# Reading a minibinder interface on an LpdD-like protein

An arginine sat on one of the target's helices, its long, positively charged side chain shared among a tyrosine, a leucine and two acidic residues of the binder. The target was an LpdD-like chaperone-like domain-containing protein from Eubacteriales, and the binder was an 87-residue minibinder. All structures and binding effects here were computed, and none was measured.

Target sequence: MSAHDTNIVLTQTTGRITVTLRAVFMGPDLCVLITGGEAPHLGAISCTSPEHPVETVRFVSHKEYHVTEMFAEHLRAVFGGNVAVLCGIHVDNITKEEIDETLALCRGLLSSLCARLKEETR

Starting binder: NLNFDYRAMLRAMRAVAEEIVASDLDREEAEDILAAAMREYLRENGEDEESDEQLRTDARFDLDIAREWKEYYRYYGGDDDAAASFQ

The predicted pose of the binder on its target:
């Protein structure tokens, strides 16, 4: 726990789409913000803890809950504190291939986050 | 593991998930098949520490996405129309 005041910032790009993950510790708890693409705005929020299954708020016409729920489910399994995950990803005229690549990119960011959390929390 | 390339794994598994969904297997059987494929991919790439529960979570996620795409294609017809509705 020696680096508790270090925010985690991870960025990855696939084609024209860049996604940035920012994780901020709130004492023993974690807030993860995921933004990507062009002019993103908040599409979904998922929250969980070891004692509470994942709960999600979805804003109308937004599918970011796939990302926030994926993060929350995996983080619940490996992180001992309360977790909030927020996601907004927007790309005009996005294609199916671009959506699939963005989802894969987000799963990669999750793996990187989990590796960093193992280094910074015990 | 280190910087295991989950992007590459999910690219490979995307096609598998779409084939599984096209086969109309029941949900549990589909998850078993895809999770096993993911486990084999991880083993071939030297990664040994995803729990079975985490792999089933990944498989469920990929299958749910593939099912939504199948439904959008049926309803909207083309990739671009489906993508607009999916996002």
């Amino acid at each position: 726990m020696s680096a508790h005041d270090t925010n985690i910032v991870l960025t990855q790009t696939t084609g024209r789409i860049t996604v940035t993950l920012r994780a901020v510790f709130m004492g023993p708890d974690l807030c993860v913000l995921i933004t990507g693409g062009e002019a993103p705005h908040l599409g979904a929020i998922s929250c969980t803890s070891p004692e509470h299954p994942v709960e999600t708020v979805r804003f109308v016409s937004h599918k970011e809950y796939h990302v926030t729920e994926m993060f929350a489910e995996h983080l619940r399994a490996v992180f001992g504190g309360n977790v909030a995950v927020l996601c907004g990803i927007h790309v005009d005229n996005i294609t199916k291939e671009e959506i699939d690549e963005t989802l894969a990119l987000c799963r990669g960011l999750l793996s990187s986050l989990c590796a960093r959390l193992k280094e910074e929390t015990r | 593991n280190l910087n295991f390339d989950y992007r590459a794994m999910l690219r490979a598994m995307r096609a598998v998930a779409e084939e599984i969904v096209a086969s109309d297997l029941d949900r549990e059987e589909a998850e078993d098949i895809l999770a096993a494929a993911m486990r084999e991919y991880l083993r071939e790439n030297g990664e040994d520490e995803e729990s079975d529960e985490q792999l089933r979570t990944d498989a469920r996620f990929d299958l749910d996405i593939a099912r939504e795409w199948k439904e959008y294609y049926r309803y909207y017809g083309g990739d671009d129309d489906a993508a607009a509705s999916f996002q």

That arginine was target R107. The binder's first helix lay along the target from K96 to S111, its third helix faced the stretch from K63 to H74, and its C-terminal tail reached toward I94 and I99. Each mutant was compared with the parent sequence, meaning the best design up to that point.

## 1. R14→H

Predicted binding by the R14→H mutant fell far behind that of the parent sequence. Binder R14, in the first helix, had formed salt bridges with target D100 and E101, and the mutant could not be placed with confidence. Histidine is shorter and mostly uncharged, so it probably could not replace those bridges.

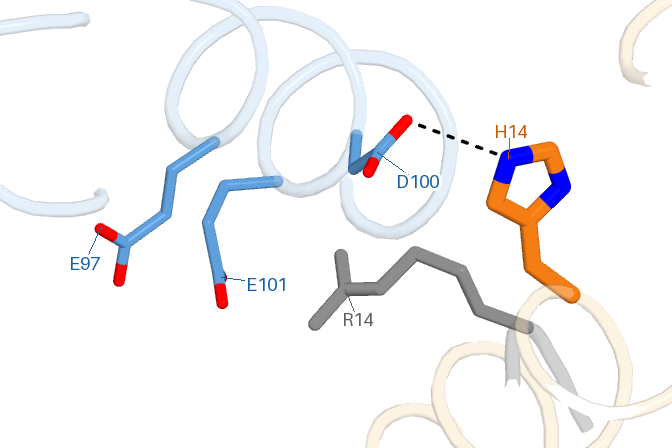
Binder R14→H near target E97, D100 and E101, with the old side chain gray, the new one orange and target residues blue. In every panel, a dashed line is a polar contact in that particular model; a bond that most other predictions lack is treated as absent in the text.

## 2. L10→R

The short version for L10→R: much worse predicted binding. Binder L10, also in the first helix, had rested against target A104 and R107. No reliable complex emerged, plausibly because the change put a long cation into a snug site beside another arginine.

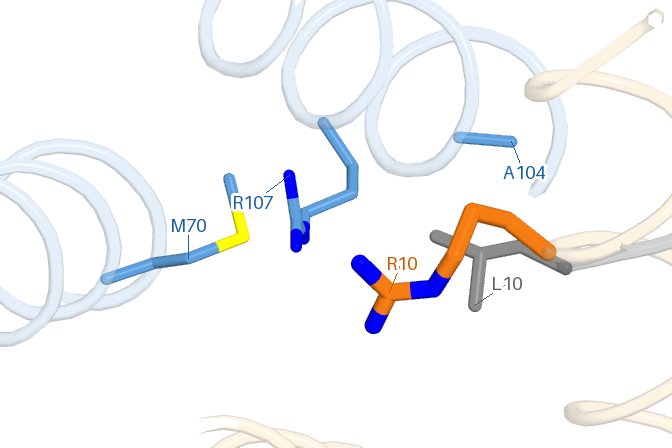
Binder L10→R, laid onto the parent's pose, near target M70, A104 and R107.

## 3. R14→H + T57→I + D64→R

Per the model, R14→H + T57→I + D64→R probably enhanced recognition of the target, and this mutant became the parent sequence. In the third helix, binder I57 extended threonine's packing on target H74 to E73. Binder D64 had made no lasting contact, whereas R64 lay against target Y65 and H66, hydrogen-bonded to H66 and paired with E69. Binder H14 only grazed target D100. Since R14→H had fared badly alone, the gain presumably came from one or both of its companions.

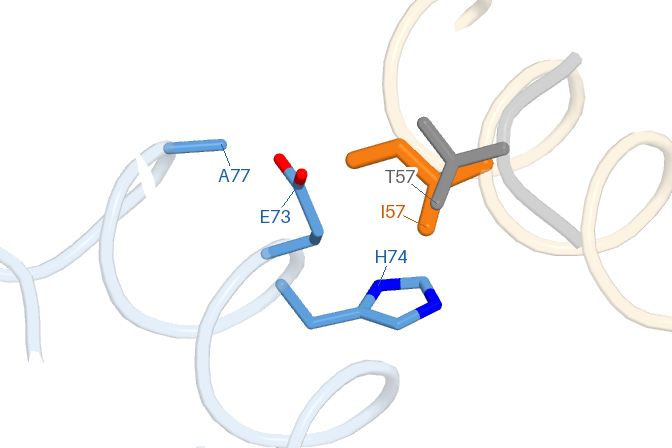
Binder T57→I near target E73, H74 and A77.

## 4. R7→H + D58→F + F61→L

Computed binding by the R7→H + D58→F + F61→L mutant trailed the parent's badly, with no dependable pose. Binder R7 had only brushed the target, but D58 had bonded to target H74 and R107, and F61 had covered target E69, M70 and E73. Losing the acid and the ring from the third helix may have mattered most, though neither was isolated.

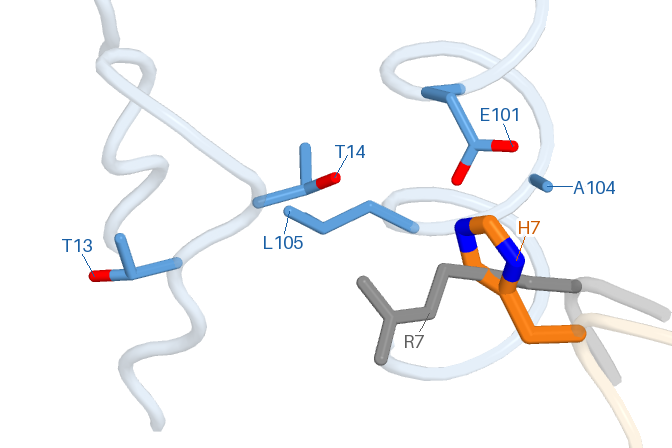
Binder R7→H, laid onto the parent's pose, near target T13, T14, E101, A104 and L105.

## 5. R7→L + S85→L

In short, R7→L + S85→L was predicted to improve binding, and both changes were carried forward. Binder L7 settled against target D100, E101 and A104, where arginine had made only glancing contact. In the tail, S85 had had no steady partner, but L85 met target K63, I99 and L103. Both leucines plausibly buried nonpolar surface, which includes the carbon stems of charged side chains, even as binder R11 lost its bridge to target E101.

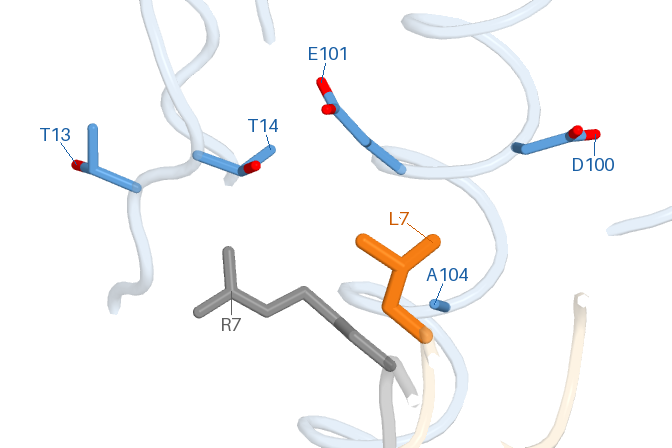
Binder R7→L near target T13, T14, D100, E101 and A104.

## 6. Y6→Q + I65→A

According to the model, Y6→Q + I65→A probably impaired recognition severely. Binder Y6 had spread across target A104, R107, G108 and S111, hydrogen-bonding to the serine, while binder I65 had touched target H66 and L103. The mutant's position was uncertain. Both changes removed hydrophobic bulk, one from each contacting helix, so either could have been responsible.

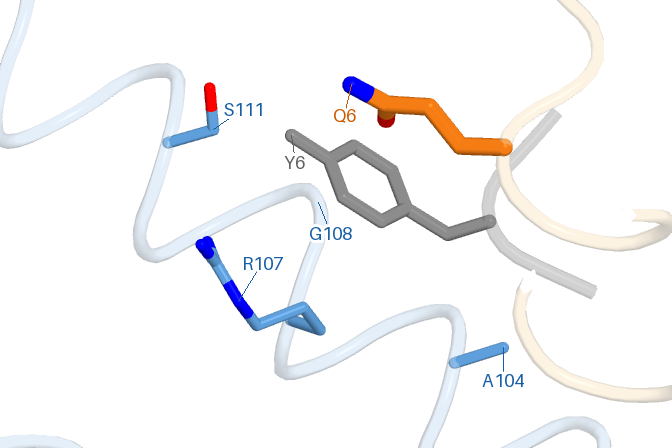
Binder Y6→Q, laid onto the parent's pose, near target A104, R107, G108 and S111.

## 7. D58→H + F86→W

Predicted binding by the D58→H + F86→W mutant resembled that of the parent sequence, which was retained. Binder H58 kept a hydrogen bond to target H74 and traded the R107 salt bridge for hydrogen bonding and packing. Binder F86 had occupied a pocket of target V67, I89, I94, I99, T102 and L103, with a backbone hydrogen bond to V91. The larger W86 lay against target K63, H66 and I99 instead. These new contacts may have offset the lost ones.

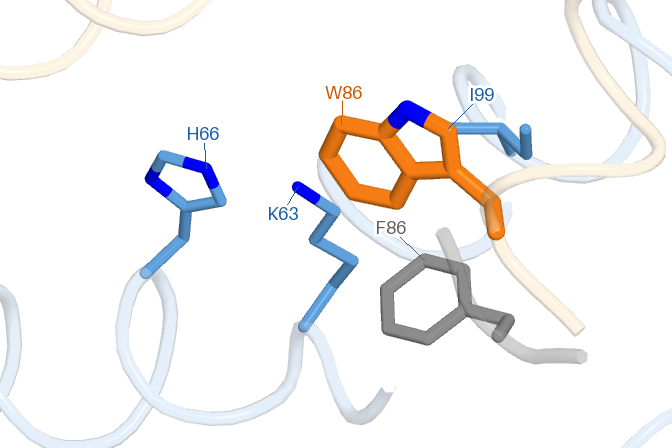
Binder F86→W near target K63, H66 and I99, with the old binder laid onto the new pose.

## 8. E53→P + Q54→F + F61→H

The short version for E53→P + Q54→F + F61→H: far weaker predicted binding. Binder F54 reached beyond glutamine's partner, target H74, to A77 and V78. However, binder H61 kept target E69 and M70 without E73, and P53 lost a faint contact with target A77. Proline may also have disturbed the third helix. Wider packing at one position did not rescue the set.

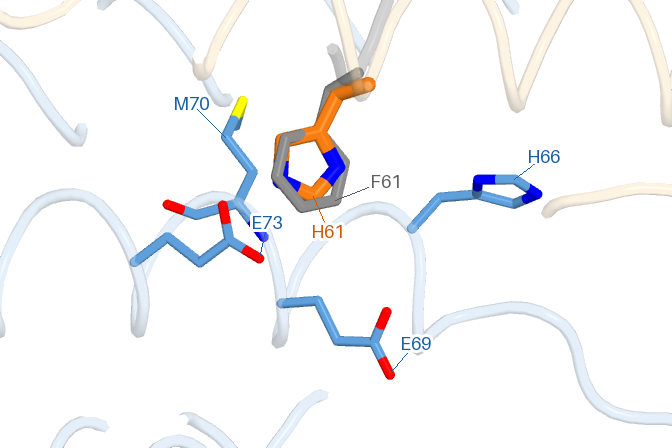
Binder F61→H near target H66, E69, M70 and E73.

## 9. L85→F

Per the model, L85→F probably left recognition intact, and leucine stayed. Binder F85 still met target K63 and I99 but exchanged L103 for H66. This tail position seemed to accept a ring without profiting from it.

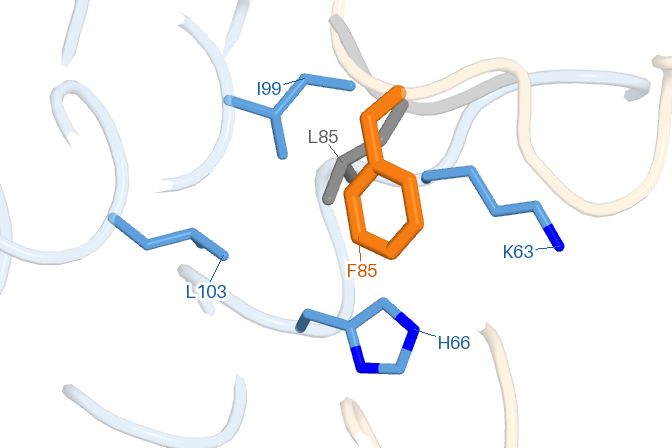
Binder L85→F near target K63, H66, I99 and L103.

## 10. I57→T + L85→S

Modelled binding by the I57→T + L85→S mutant was far below the parent's. Both changes restored starting residues. Binder T57 scarcely reached target E73 and H74, and S85 only skimmed target K63 and I99, losing L103. The bridge from binder E50 to target R107 also disappeared. This supported hydrophobic bulk at one or both positions, without separating them.

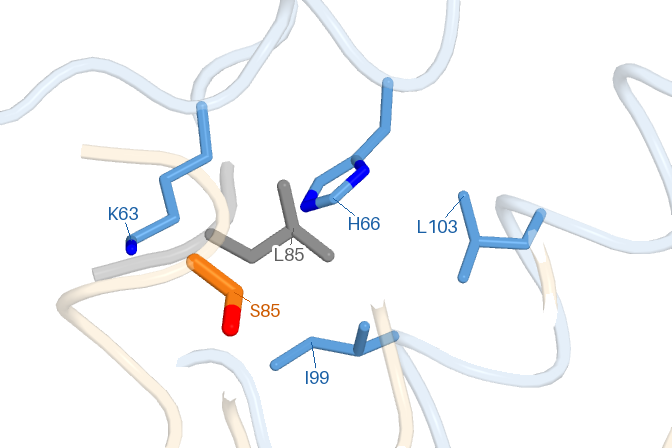
Binder L85→S near target K63, H66, I99 and L103.

## 11. E68→Y + F86→I

In brief, E68→Y + F86→I was predicted to make binding much worse. Binder E68, in the third helix, had formed a salt bridge with target K63, which neutral tyrosine hardly touched. Binder I86 kept none of phenylalanine's pocket contacts. Hydrophobicity alone apparently did not hold that residue in place, though the lost charge pair may also have contributed.

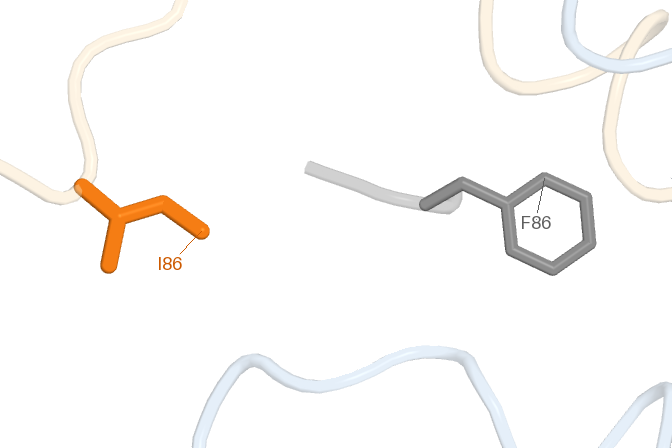
Binder F86→I, with the old binder laid onto the new pose and no target residue near enough to draw.

## 12. E50→I

By the model's account, E50→I probably impaired recognition. Binder E50 had reached from a loop to pair with target R107, while isoleucine found no lasting partner. Binder D62 picked up a bridge to the same arginine, apparently without making up the loss. As a lone change, this gave direct support for an acid at position 50.

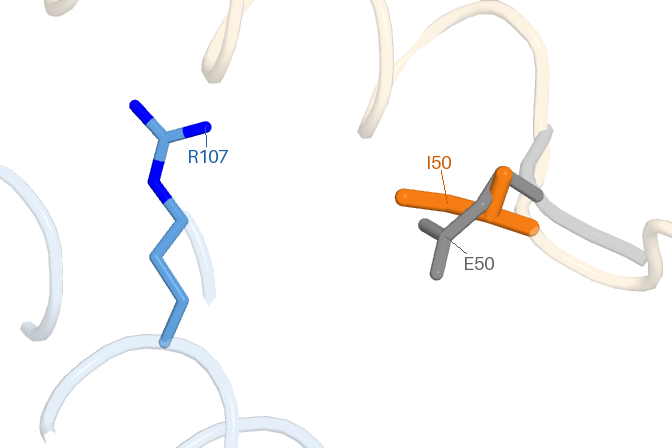
Binder E50→I near target R107.

## 13. L7→P + R60→V + R64→K

Predicted binding by the L7→P + R60→V + R64→K mutant lagged far behind the parent's. Binder V60 lost arginine's bridge to target E73, and K64 kept the bridge to target E69 but let go of H66. Binder P7 touched target A104 and G108 in place of D100 and E101, while neighboring Y6 lost its hydrogen bond to target S111. Proline may have distorted the first helix, but each change removed something.

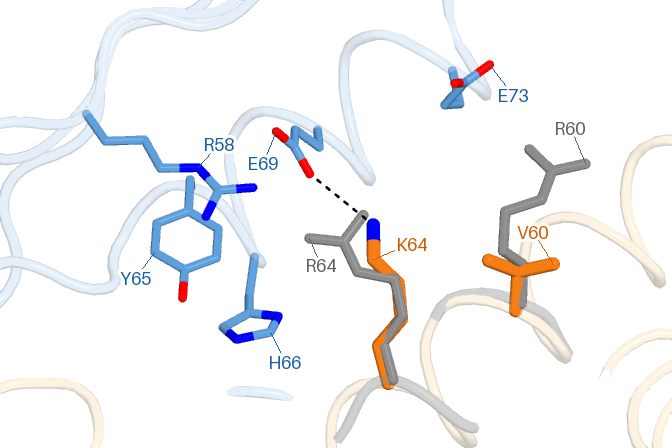
Binder R64→K and R60→V near target R58, Y65, H66, E69 and E73.

## 14. L85→I

The short version for L85→I: likely no change in computed binding, so the parent sequence stood. Binder I85 held target K63 and I99 but missed L103. Together with L85→F, this suggested that side-chain shape mattered little among these large hydrophobic residues.

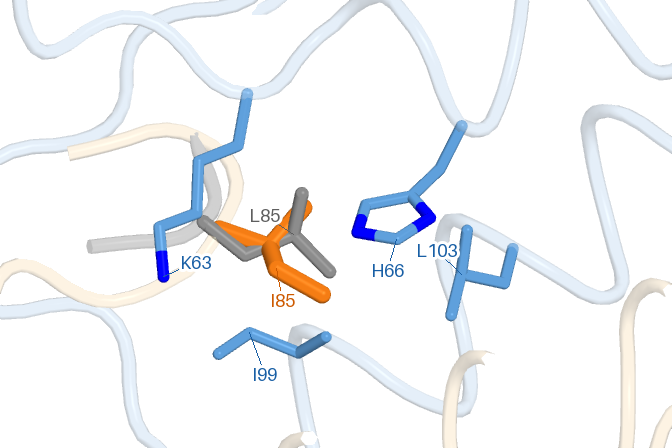
Binder L85→I near target K63, H66, I99 and L103.

## 15. A84→F

Per the model, A84→F probably enhanced recognition, and the mutant became the parent sequence. In the binder's tail, A84 had leaned on target K63, yet F84 made only marginal contact with it. The contacts did not explain the improvement.

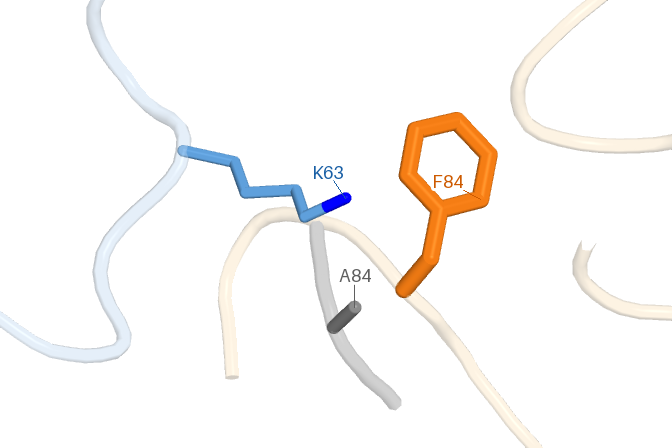
Binder A84→F near target K63.

## 16. I20→L + F61→H

Computed binding by the I20→L + F61→H mutant fell well short of the parent's, a large loss. Neither residue at binder position 20 engaged the target. Binder H61 retained only target M70, losing E69 and E73, and binder R60 lost its bridge to target E73. The smaller, more polar ring was the likelier cause, although an effect of L20 on the binder's fold could not be excluded.

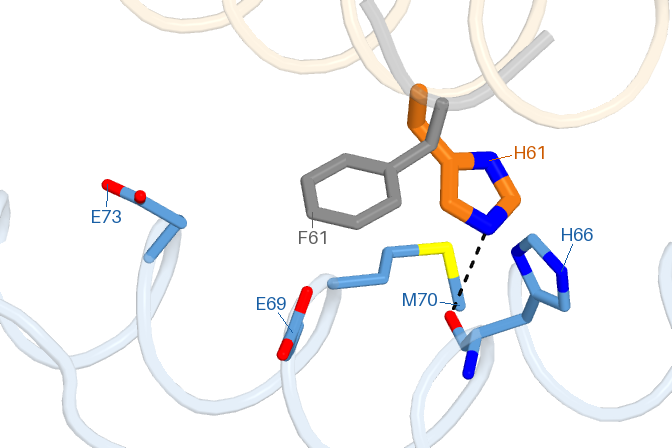
Binder F61→H near target H66, E69, M70 and E73.

## 17. F61→V + L85→Q + F86→E

In short, F61→V + L85→Q + F86→E was predicted to weaken binding greatly. Binder V61 reached only target M70, and neither Q85 nor E86 stayed in contact with the target. Polar and charged side chains were presumably poor matches for the nonpolar surface around target I99 and L103, though the smaller residue at 61 may have shared the blame.

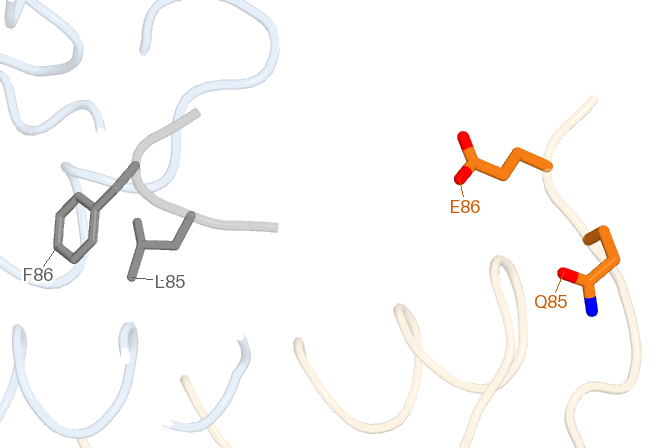
Binder F86→E and L85→Q, with the old binder laid onto the new pose and no target residue near enough to draw.

## What the predictions favored

The best design came from mutant 15 and carried R7→L + R14→H + T57→I + D64→R + A84→F + S85→L. Its interface was modelled with confidence, and it was predicted to bind far better than the starting design.

Final binder: NLNFDYLAMLRAMHAVAEEIVASDLDREEAEDILAAAMREYLRENGEDEESDEQLRIDARFDLRIAREWKEYYRYYGGDDDAAFLFQ

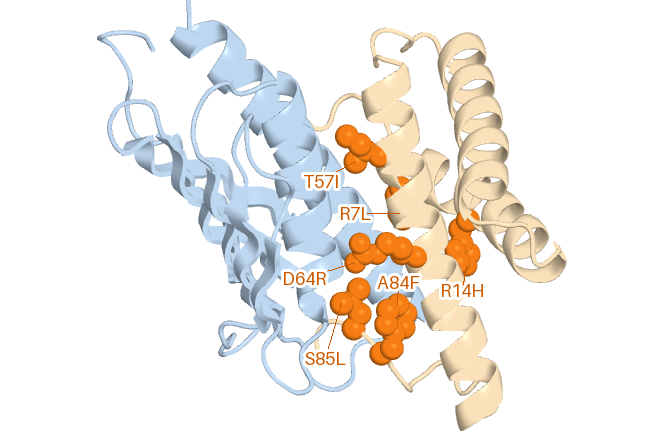
The final complex, with the target pale blue, the binder pale orange and side chains that differ from the start as orange spheres.

The predictions favored hydrophobic binder residues at three sites. On the first helix, Y6, L7 and L10 surrounded target A104. On the third, I57 and F61 covered the target from E69 to H74. In the tail, F86 filled the pocket by target I99 and L103, beside leucine, isoleucine or phenylalanine at 85. F84 was also favored, for unclear reasons.

Around these sites, the favored charges complemented the target's: binder E50 and D58 for target R107, R60 for target E73, R64 for target E69, and E68 for target K63. Only E50 among them was tested alone, and H58 was tolerated alongside W86.

The clearest things to avoid were arginine at binder position 10, loss of the acid at 50, and histidine at 14 without other changes. Evidence from combined changes also argued against helix prolines, smaller residues at 6, 61 and 65, polar residues at 85, and nonaromatic residues at 86.